# Substitutions in a minibinder against a Flavobacteriaceae DUF1906 protein

The target is a DUF1906 domain-containing protein from Flavobacteriaceae.

Target sequence: MKNNSRKLPGTVQKATPNLKGFDTDTVVSASQANYFKRIGYSFCIRYLSLANGQQSGDLSFNEANDILKEGLALSAVQHVDSAGWTPTKSLGTIYGKNAASNAISVGLPLGMNLWCDLEGIATGTLSQNVIDYCNAWYSAVQKGGYIPGIYVGANSILSGSQLYEDLEFQHYWKSSSSVPAISNRGYQLVQSLENKNSDNLRIDTDTTQNDELGDSMVWLMI

Starting binder sequence: SDDDEDEAEDRDAARRQELAQRLIRAARRVSDPELRREGEAMAQRLRSLAFASFRLRRLARRTGYNPDLFDEAEDLIERLEEAARQ

Folding the sequences together gives this model.
């Protein structure tokens, strides 16, 4: 369908630091987006499916359009595989290709961040398997025309030096959990554990910042 | 539904806290530094889930990951306590 090439309003641009936003895996209605904008939120992070093709409850063109038109900047994160999962290189390629393909089908412009959700990895997983997953995911998303970023969450295995030195990412999103500092660079996006039920949405909150090198995440904004 | 999930999470949070405390107490009594580090690492793994995103905590409960992790922690506590007696 030619609608797969539809483009959302706004421009791809660097995020302003010190803005408050939220992430949620539940559909955000236009009225909910309006409410969050009114009470001081500046951006929303919504979800891309793991499978090829966006599934019910994950970001759609219409939802993205509504969020943007209500005045929130938009970013996207792909679901984590599972709790207690074992990353592999081949999963990284598959999920990364799907993330980019799904972002295109939603209408997300090339050049913005898409986020890898790294968390909940099985006990005893070798660090090299995690590294191979992350870099394969990175490669697939970059080839799809987006800037890969990584959410560093609970039980993600890798040390701060591994996250910086062994991964291809340059954009990092910090979980509210205890996670390592990223050597020499730090994080451009920081999650706070609020776990709020606000306007019938369960959210975690996020704050933008520049990292130690002066870089920021890249999002879609009108 | 949201109330049921909150109650289930409260139970898992209490279990994580209990196991983490027991791990730390047992590890402190072990002279082998590698085994002590193993106990401390498991305690940190449990505590990391307490501050994880809403999504991961829900997923860990719904997939059965929490019971498996709790069993691993129990097994490690037994190993630590046995080592401390020697």

All structures and binding effects described here are computed, not measured.

## The target's loops around S177 and A83

The first mutant carries F51T, in helix 2 of the starting binder. F51 packs against target S177 and L193, and its backbone hydrogen-bonds to target S176 and S177. The substitution is a predicted upgrade to binding. T51 keeps the backbone bonds and the L193 contact while adding a side-chain hydrogen bond to S177, which suggests that a small hydroxyl group suits this serine-rich loop better than a phenyl ring. This mutant becomes the template, the best design so far and the basis for further substitutions.

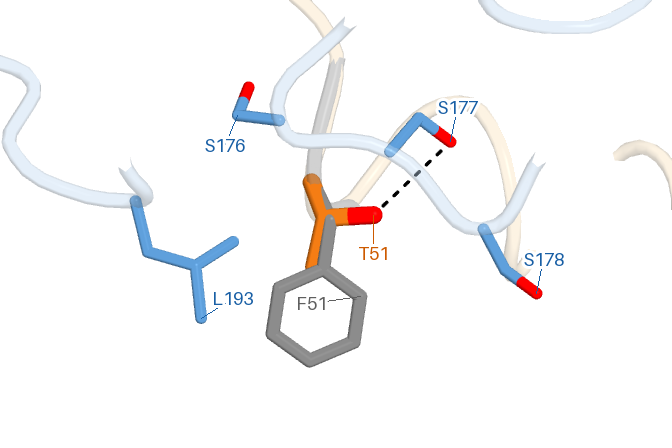
F51T beside target S176, S177, S178 and L193, with the old side chain in gray, the new one in orange and target residues in blue. Throughout, dashed lines are the polar contacts of just the one model drawn; only those that persist from model to model count as bonds in the text.

Y65W enlarges a ring in binder helix 4 that rests on target A83 and G84. Against the target, this mutant is predicted to perform far worse than the template, and it is dropped. No reliable bound structure emerges, so the contacts cannot explain why tryptophan fares poorly in this particular background.

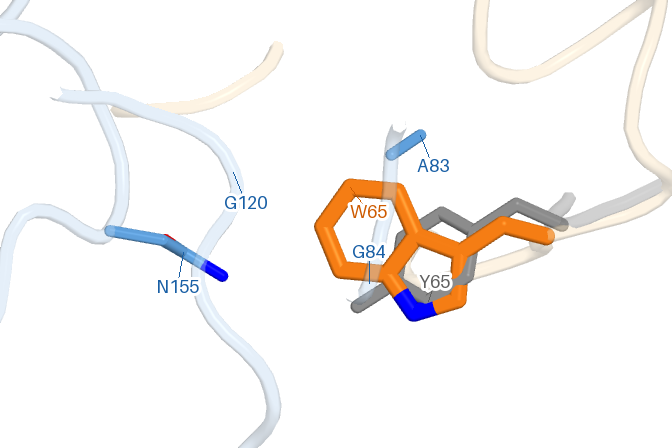
Y65W with target A83, G84, G120 and N155.

R57H+A60F alters two positions in binder helix 3, where R57 grazes target N195 and A60 grazes target A83. Carrying both, the binder is expected to attach much less firmly. Its placement becomes uncertain and the pair is discarded. Phenylalanine may be too large for the space beside A83, but its effect cannot be separated from that of losing the arginine.

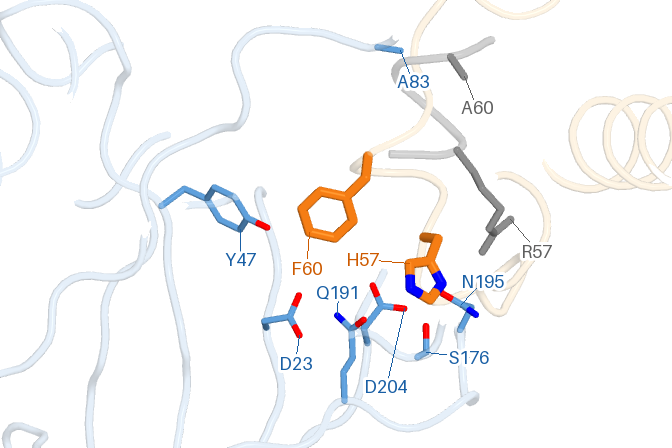
R57H+A60F overlaid on the template's pose, with target residues including A83, N195 and D204.

## Binder helix 2 and the following loop

R45Q shortens a binder side chain that hydrogen-bonds to target T123 and the backbone of target I121, and lies against T123 and N155. The backbone of R45 also bonds to N155. Where R45Q is made, predicted affinity falls sharply. The complex cannot be modelled with confidence, and R45 stays. Glutamine can donate hydrogen bonds, but it probably lacks the reach or charge that arginine brings to this polar patch.

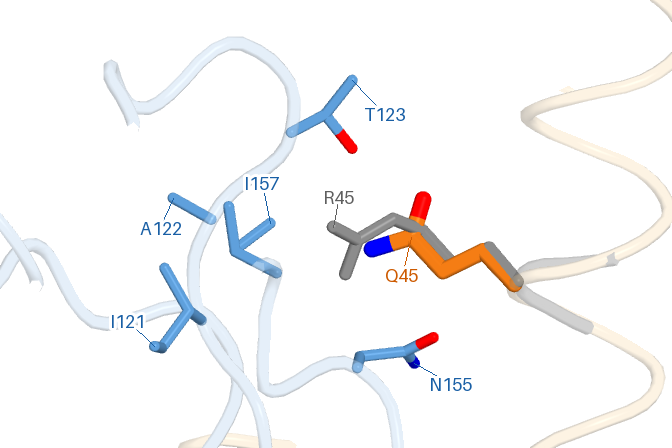
R45Q overlaid on the template's pose, near target I121, T123 and N155.

A52N lies in the binder loop between helices 2 and 3, where alanine makes only glancing contact with target A154, S176 and S177. The computed consequence is greatly weakened binding. No dependable pose remains, and alanine is retained. The loop presumably runs so close to the target that a larger, polar side chain has no room.

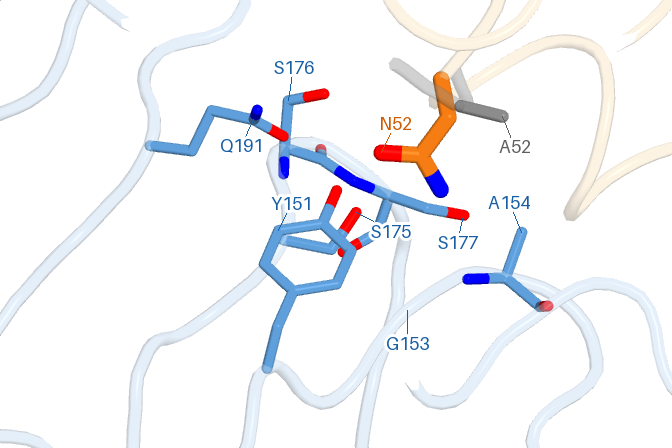
A52N overlaid on the template's pose, among target Y151, A154, S176 and S177.

## Binder helix 3 and its flanking contacts

L56R puts a positive charge in place of a binder leucine that packs against target A83, E119 and G120. It amounts to a major predicted downgrade, with no settled binding mode, and is not kept. Although E119 offers an opposite charge, the site seems to need the compact nonpolar surface of leucine. Arginine here would also sit next to binder R55, which already serves the target's acidic residues.

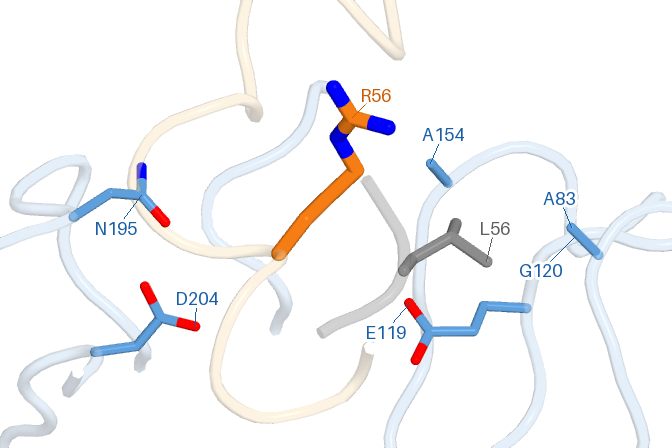
L56R overlaid on the template's pose, with target A83, E119 and G120.

R57H+Y65T changes the binder arginine that skims target N195 and the tyrosine that covers target A83 and G84. This mutant is predicted to perform far below the template and is set aside. It has no trustworthy pose. Threonine is probably too short to cover the same surface, although R57H, which also appears in an earlier unfavorable pair, could contribute.

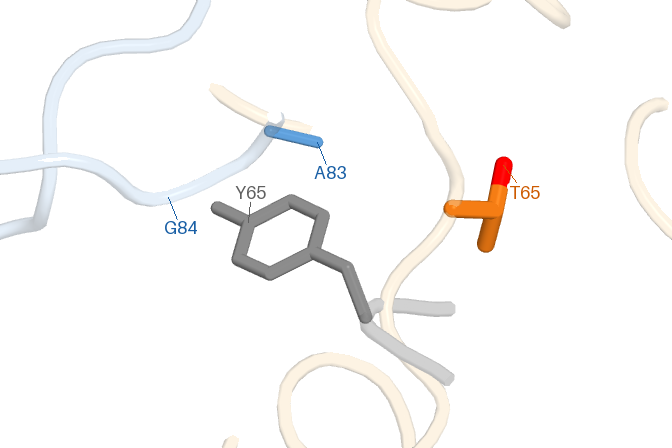
Y65T, from R57H+Y65T, overlaid on the template's pose beside target A83 and G84.

F54D introduces an acid where the binder's ring lies against target R202 and its backbone hydrogen-bonds to target D204. With F54D, the binder is expected to hold the target far less firmly. The bound arrangement is unresolved, and the template stands. Aspartate might in principle pair with R202, but repulsion from D204 plausibly outweighs that attraction.

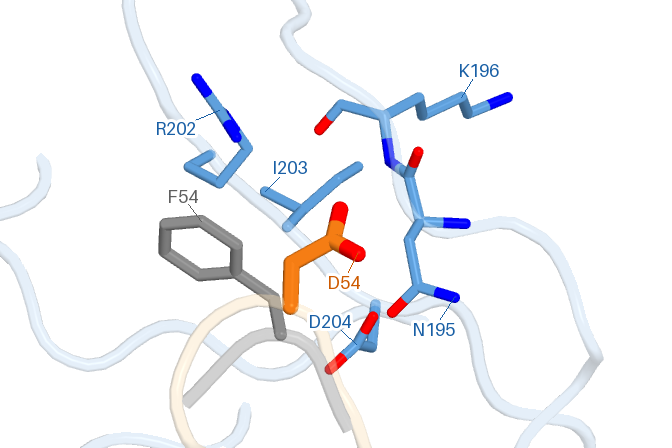
F54D overlaid on the template's pose, near target N195, R202 and D204.

R45V+R57T replaces two binder arginines, one engaging target I121, T123 and N155 and the other only brushing target N195. With this pair, modelled affinity drops steeply. No credible pose is found, and neither substitution is retained. A valine side chain cannot form hydrogen bonds, so the result agrees with R45Q, but the share due to R57T is unknown.

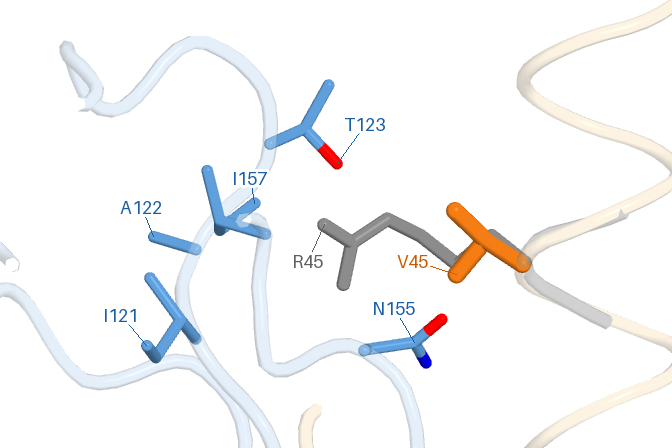
R45V, from R45V+R57T, overlaid on the template's pose with target I121, T123 and N155.

F54I+R57Q exchanges the binder ring on target R202 for a branched aliphatic group, and the arginine near target N195 for a neutral amide. The predicted consequence is much weaker binding, with no well-defined complex, and the pair is rejected. Isoleucine offers this polar site neither a flat ring nor a hydroxyl, which may matter. However, every mutant that replaces R57 has also fared badly, so either substitution could be responsible.

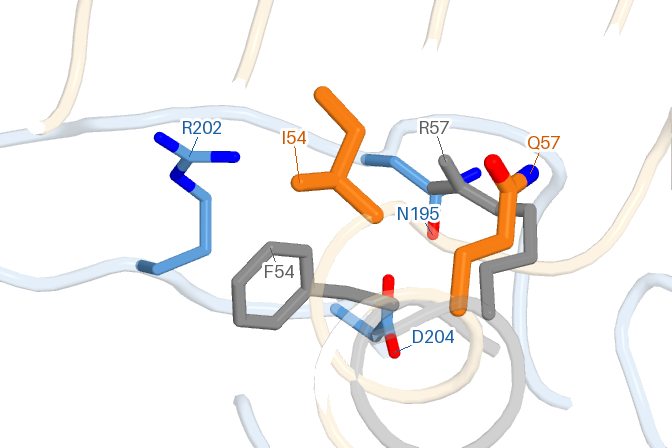
F54I+R57Q overlaid on the template's pose, with target N195, R202 and D204.

## The edges of the interface and binder helix 4

M42L swaps one hydrophobic residue for another at a position in binder helix 2 with no persistent target contact. The substitution is predicted to be neutral for binding. L42 likewise makes no lasting contact, which probably explains the tolerance. Binder Y65 gains a hydrogen bond to the backbone of target I121, without evident benefit, and the template keeps M42.

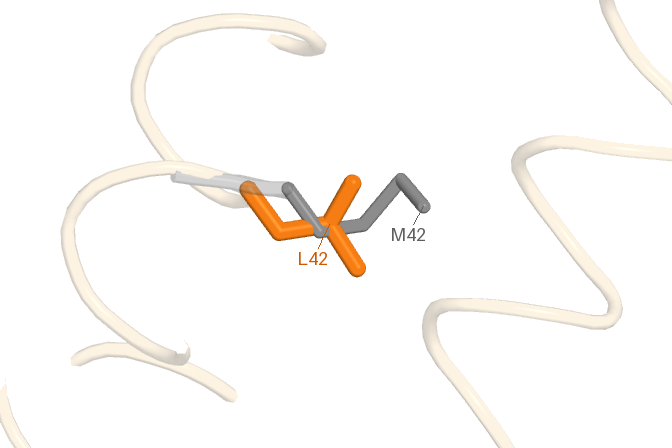
M42L, with no target residue close enough to be drawn.

F54Y+P67E adds a hydroxyl to the binder ring on target R202 and replaces a helix 4 proline that has no stable target contact. This mutant is predicted to outperform the template and takes its place. Y54 packs against target N195 as well as R202, though its backbone bond to D204 is gone, and E67 makes no steady contact. Binder Y65 now also touches target G120 and hydrogen-bonds to N155 and the I121 backbone, while binder D6 loses its salt bridge with R202. Removing proline may let helix 4 settle against the target, but neither substitution is tested alone.

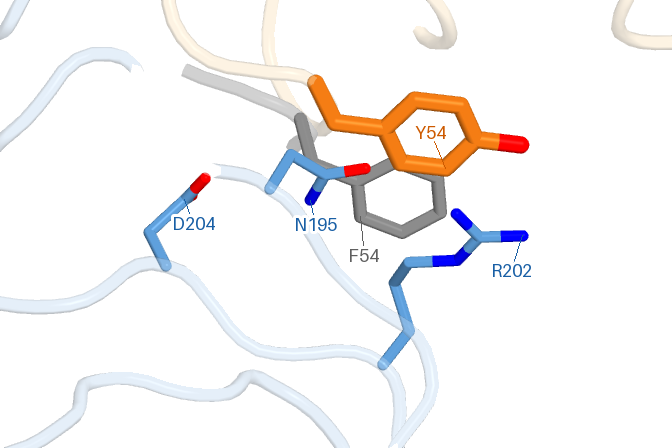
F54Y, from F54Y+P67E, with target N195, R202 and D204.

Y65D removes the binder ring that now spans target A83, G84 and G120 and hydrogen-bonds to target I121 and N155. Carrying Y65D, the binder is predicted to attach much more loosely. It adopts no convincing pose, and tyrosine stays. A short, charged side chain probably cannot cover this shallow alanine- and glycine-rich surface.

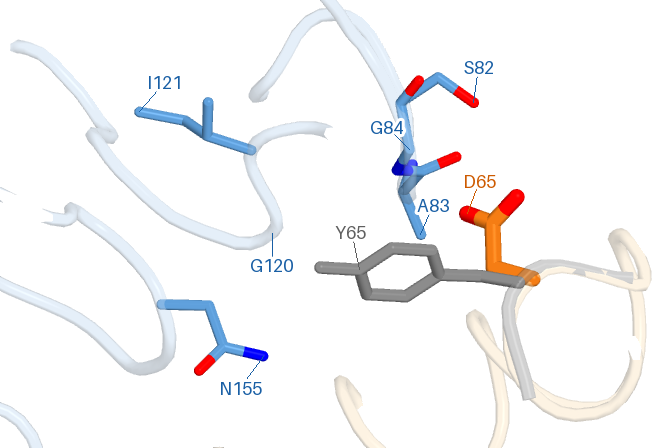
Y65D overlaid on the template's pose, with target A83, G84, G120, I121 and N155.

R45Q+Y54Q places glutamine at two binder positions. In the current template R45 lies against target T123 and N155, with a backbone bond to N155, and Y54 lies against target N195 and R202. Where both are replaced, computed affinity declines severely. The pose is indeterminate and the mutant is dropped. R45Q was very unfavorable alone in the previous template and may suffice here, so little can be concluded about Y54Q.

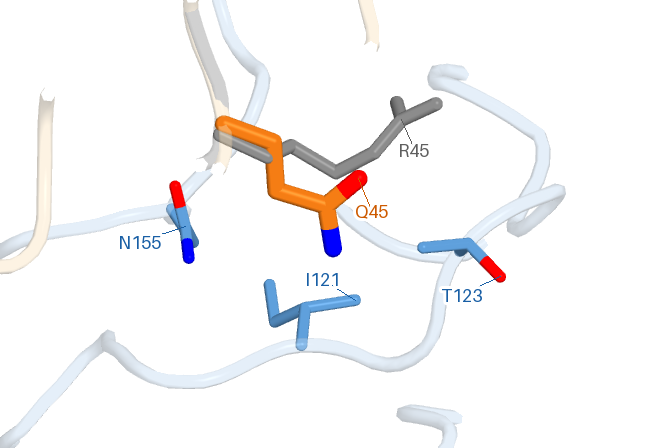
R45Q, from R45Q+Y54Q, overlaid on the template's pose near target I121, T123 and N155.

L59F+L69K changes two binder leucines: L59 in helix 3 packs on target S82, and L69 in helix 4 just reaches target T123. The expected consequence is a large loss of binding. No secure pose results, and both leucines remain. Phenylalanine could crowd the S82 loop, or lysine could disturb the packing of helix 4; the pair does not distinguish these possibilities.

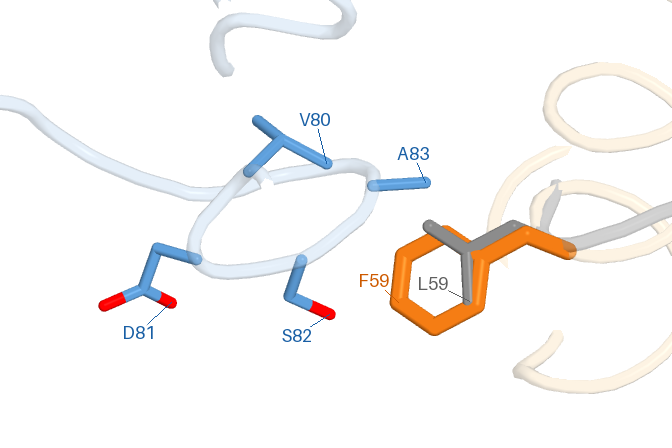
L59F, from L59F+L69K, overlaid on the template's pose beside target V80, D81, S82 and A83.

Y65F+L69F removes the hydroxyl from binder Y65, which reaches from target A83 and G84 to G120, I121 and N155, and enlarges the binder leucine near target T123. The pair is a substantial predicted downgrade and is not adopted. F65 keeps only its packing on A83 and G84, and F69 has no lasting target contact. Binder R45 loses its contacts with target N155 and binder S48 its packing on target A154, although the salt bridge from binder D6 to target R202 returns. The binder appears to loosen along the N155 side, through the shorter reach of F65, the bulk of F69, or both.

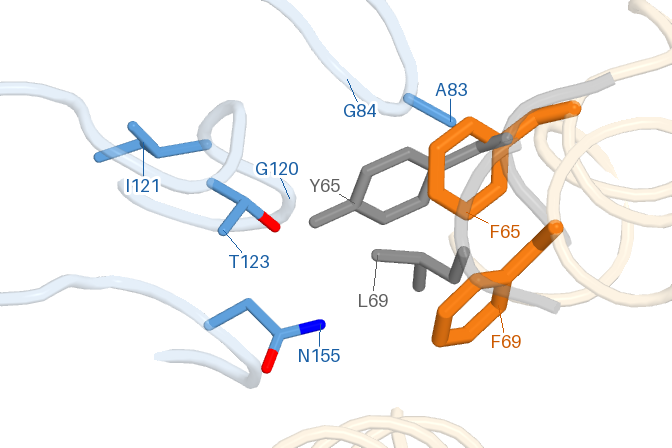
Y65F+L69F with target A83, G84, G120, I121, T123 and N155.

Y54T replaces the binder ring that packs on target N195 and R202 with a small hydroxyl-bearing side chain. Against the target, this mutant is predicted to perform on par with the template. T54 gives up that packing but hydrogen-bonds to target D204 through both backbone and side chain. The new bonds apparently compensate, so a ring is not essential here. The template keeps Y54.

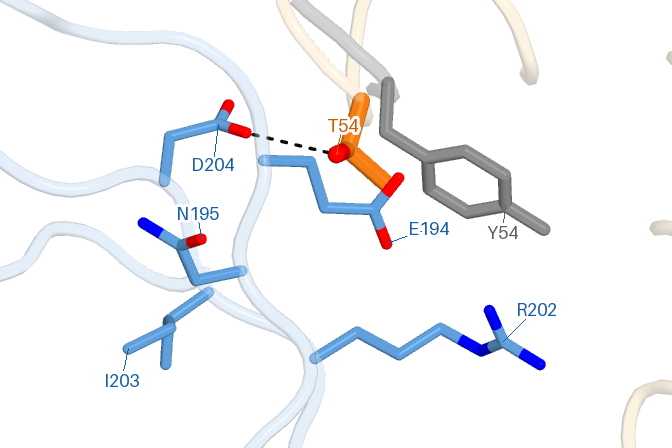
Y54T with target N195, R202, I203 and D204.

R16Q+Y65W neutralizes an arginine in binder helix 1 that has no regular target contact, and enlarges the ring that packs on target A83, G84 and G120 and hydrogen-bonds to I121 and N155. Carrying both, the binder is expected to attach more firmly, and this mutant becomes the template. Q16 makes no steady contact, while W65 packs across all of these target residues, trading the hydrogen bonds for broader coverage. Binder D6 and E9 form salt bridges with target R202, and binder Y54 gains a hydrogen bond to the backbone of target D25. Y65W alone was very unfavorable before F54Y+P67E, so its effect seems to depend on that pair, on R16Q, or on both.

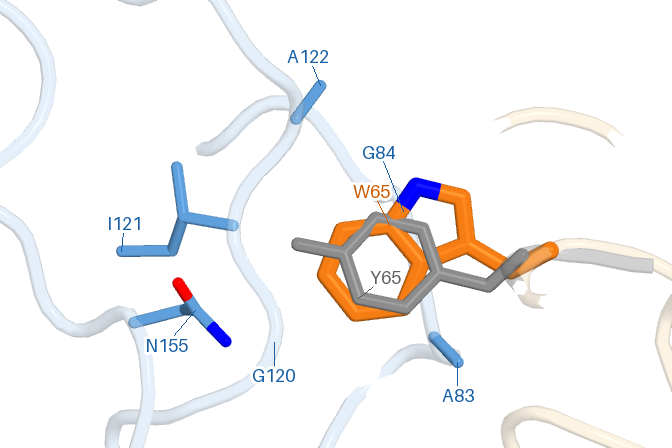
Y65W, from R16Q+Y65W, with target A83, G84, G120, I121 and N155.

## The interface as a whole

The best design overall carries R16Q+F51T+Y54 in place of F54, together with Y65W+P67E. Its modelled interface is confident, and it is predicted to bind far better than the starting design.

Final binder sequence: SDDDEDEAEDRDAARQQELAQRLIRAARRVSDPELRREGEAMAQRLRSLATASYRLRRLARRTGWNEDLFDEAEDLIERLEEAARQ

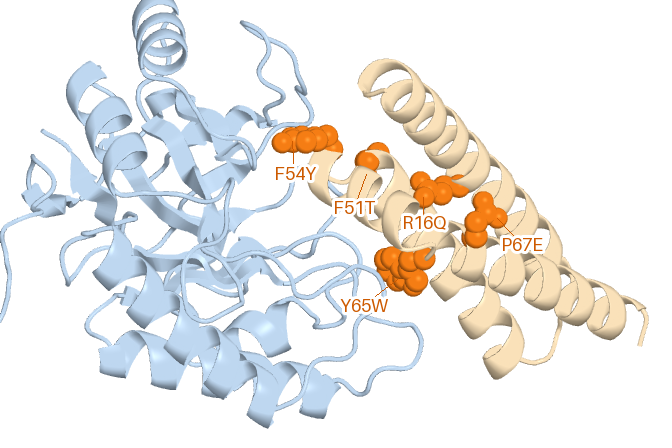
The whole final complex, with the target in pale blue, the binder in pale orange and side chains that differ from the start as orange spheres.

The predictions favor a binder that places a positive charge in the target's acidic center and fits closely against the surrounding loops. Binder R55 forms salt bridges with target D25, D117 and E119 and hydrogen-bonds to target Y47 and H79, although no substitution tests its importance. Along helix 2, the models favor arginine at 45 for target I121, T123 and N155, a small alanine at 52, and threonine at 51 for the S176 and S177 loop. Binder S48 and S53 add backbone bonds to that loop.

In helix 3, position 54 accepts tyrosine against target R202 or threonine bonded to D204. Leucine is favored at 56, against target E119 and G120, and is the safer choice at 59, against S82 and A83. Position 65 appears to need a large aromatic side chain that reaches from target A83 and G84 toward N155, with the choice of tyrosine or tryptophan depending on the rest of the binder. Acidic residues at binder positions 6 and 9 complement target R202.

The predictions argue against shortening R45, placing asparagine at 52 or arginine at 56, and putting aspartate at 54 or 65. Binder R57 and R58 lie close to the like charge of target R202, yet every mutant lacking R57 is predicted to bind far worse. Each of those carries a second substitution, so R57 is best retained until it is tested alone.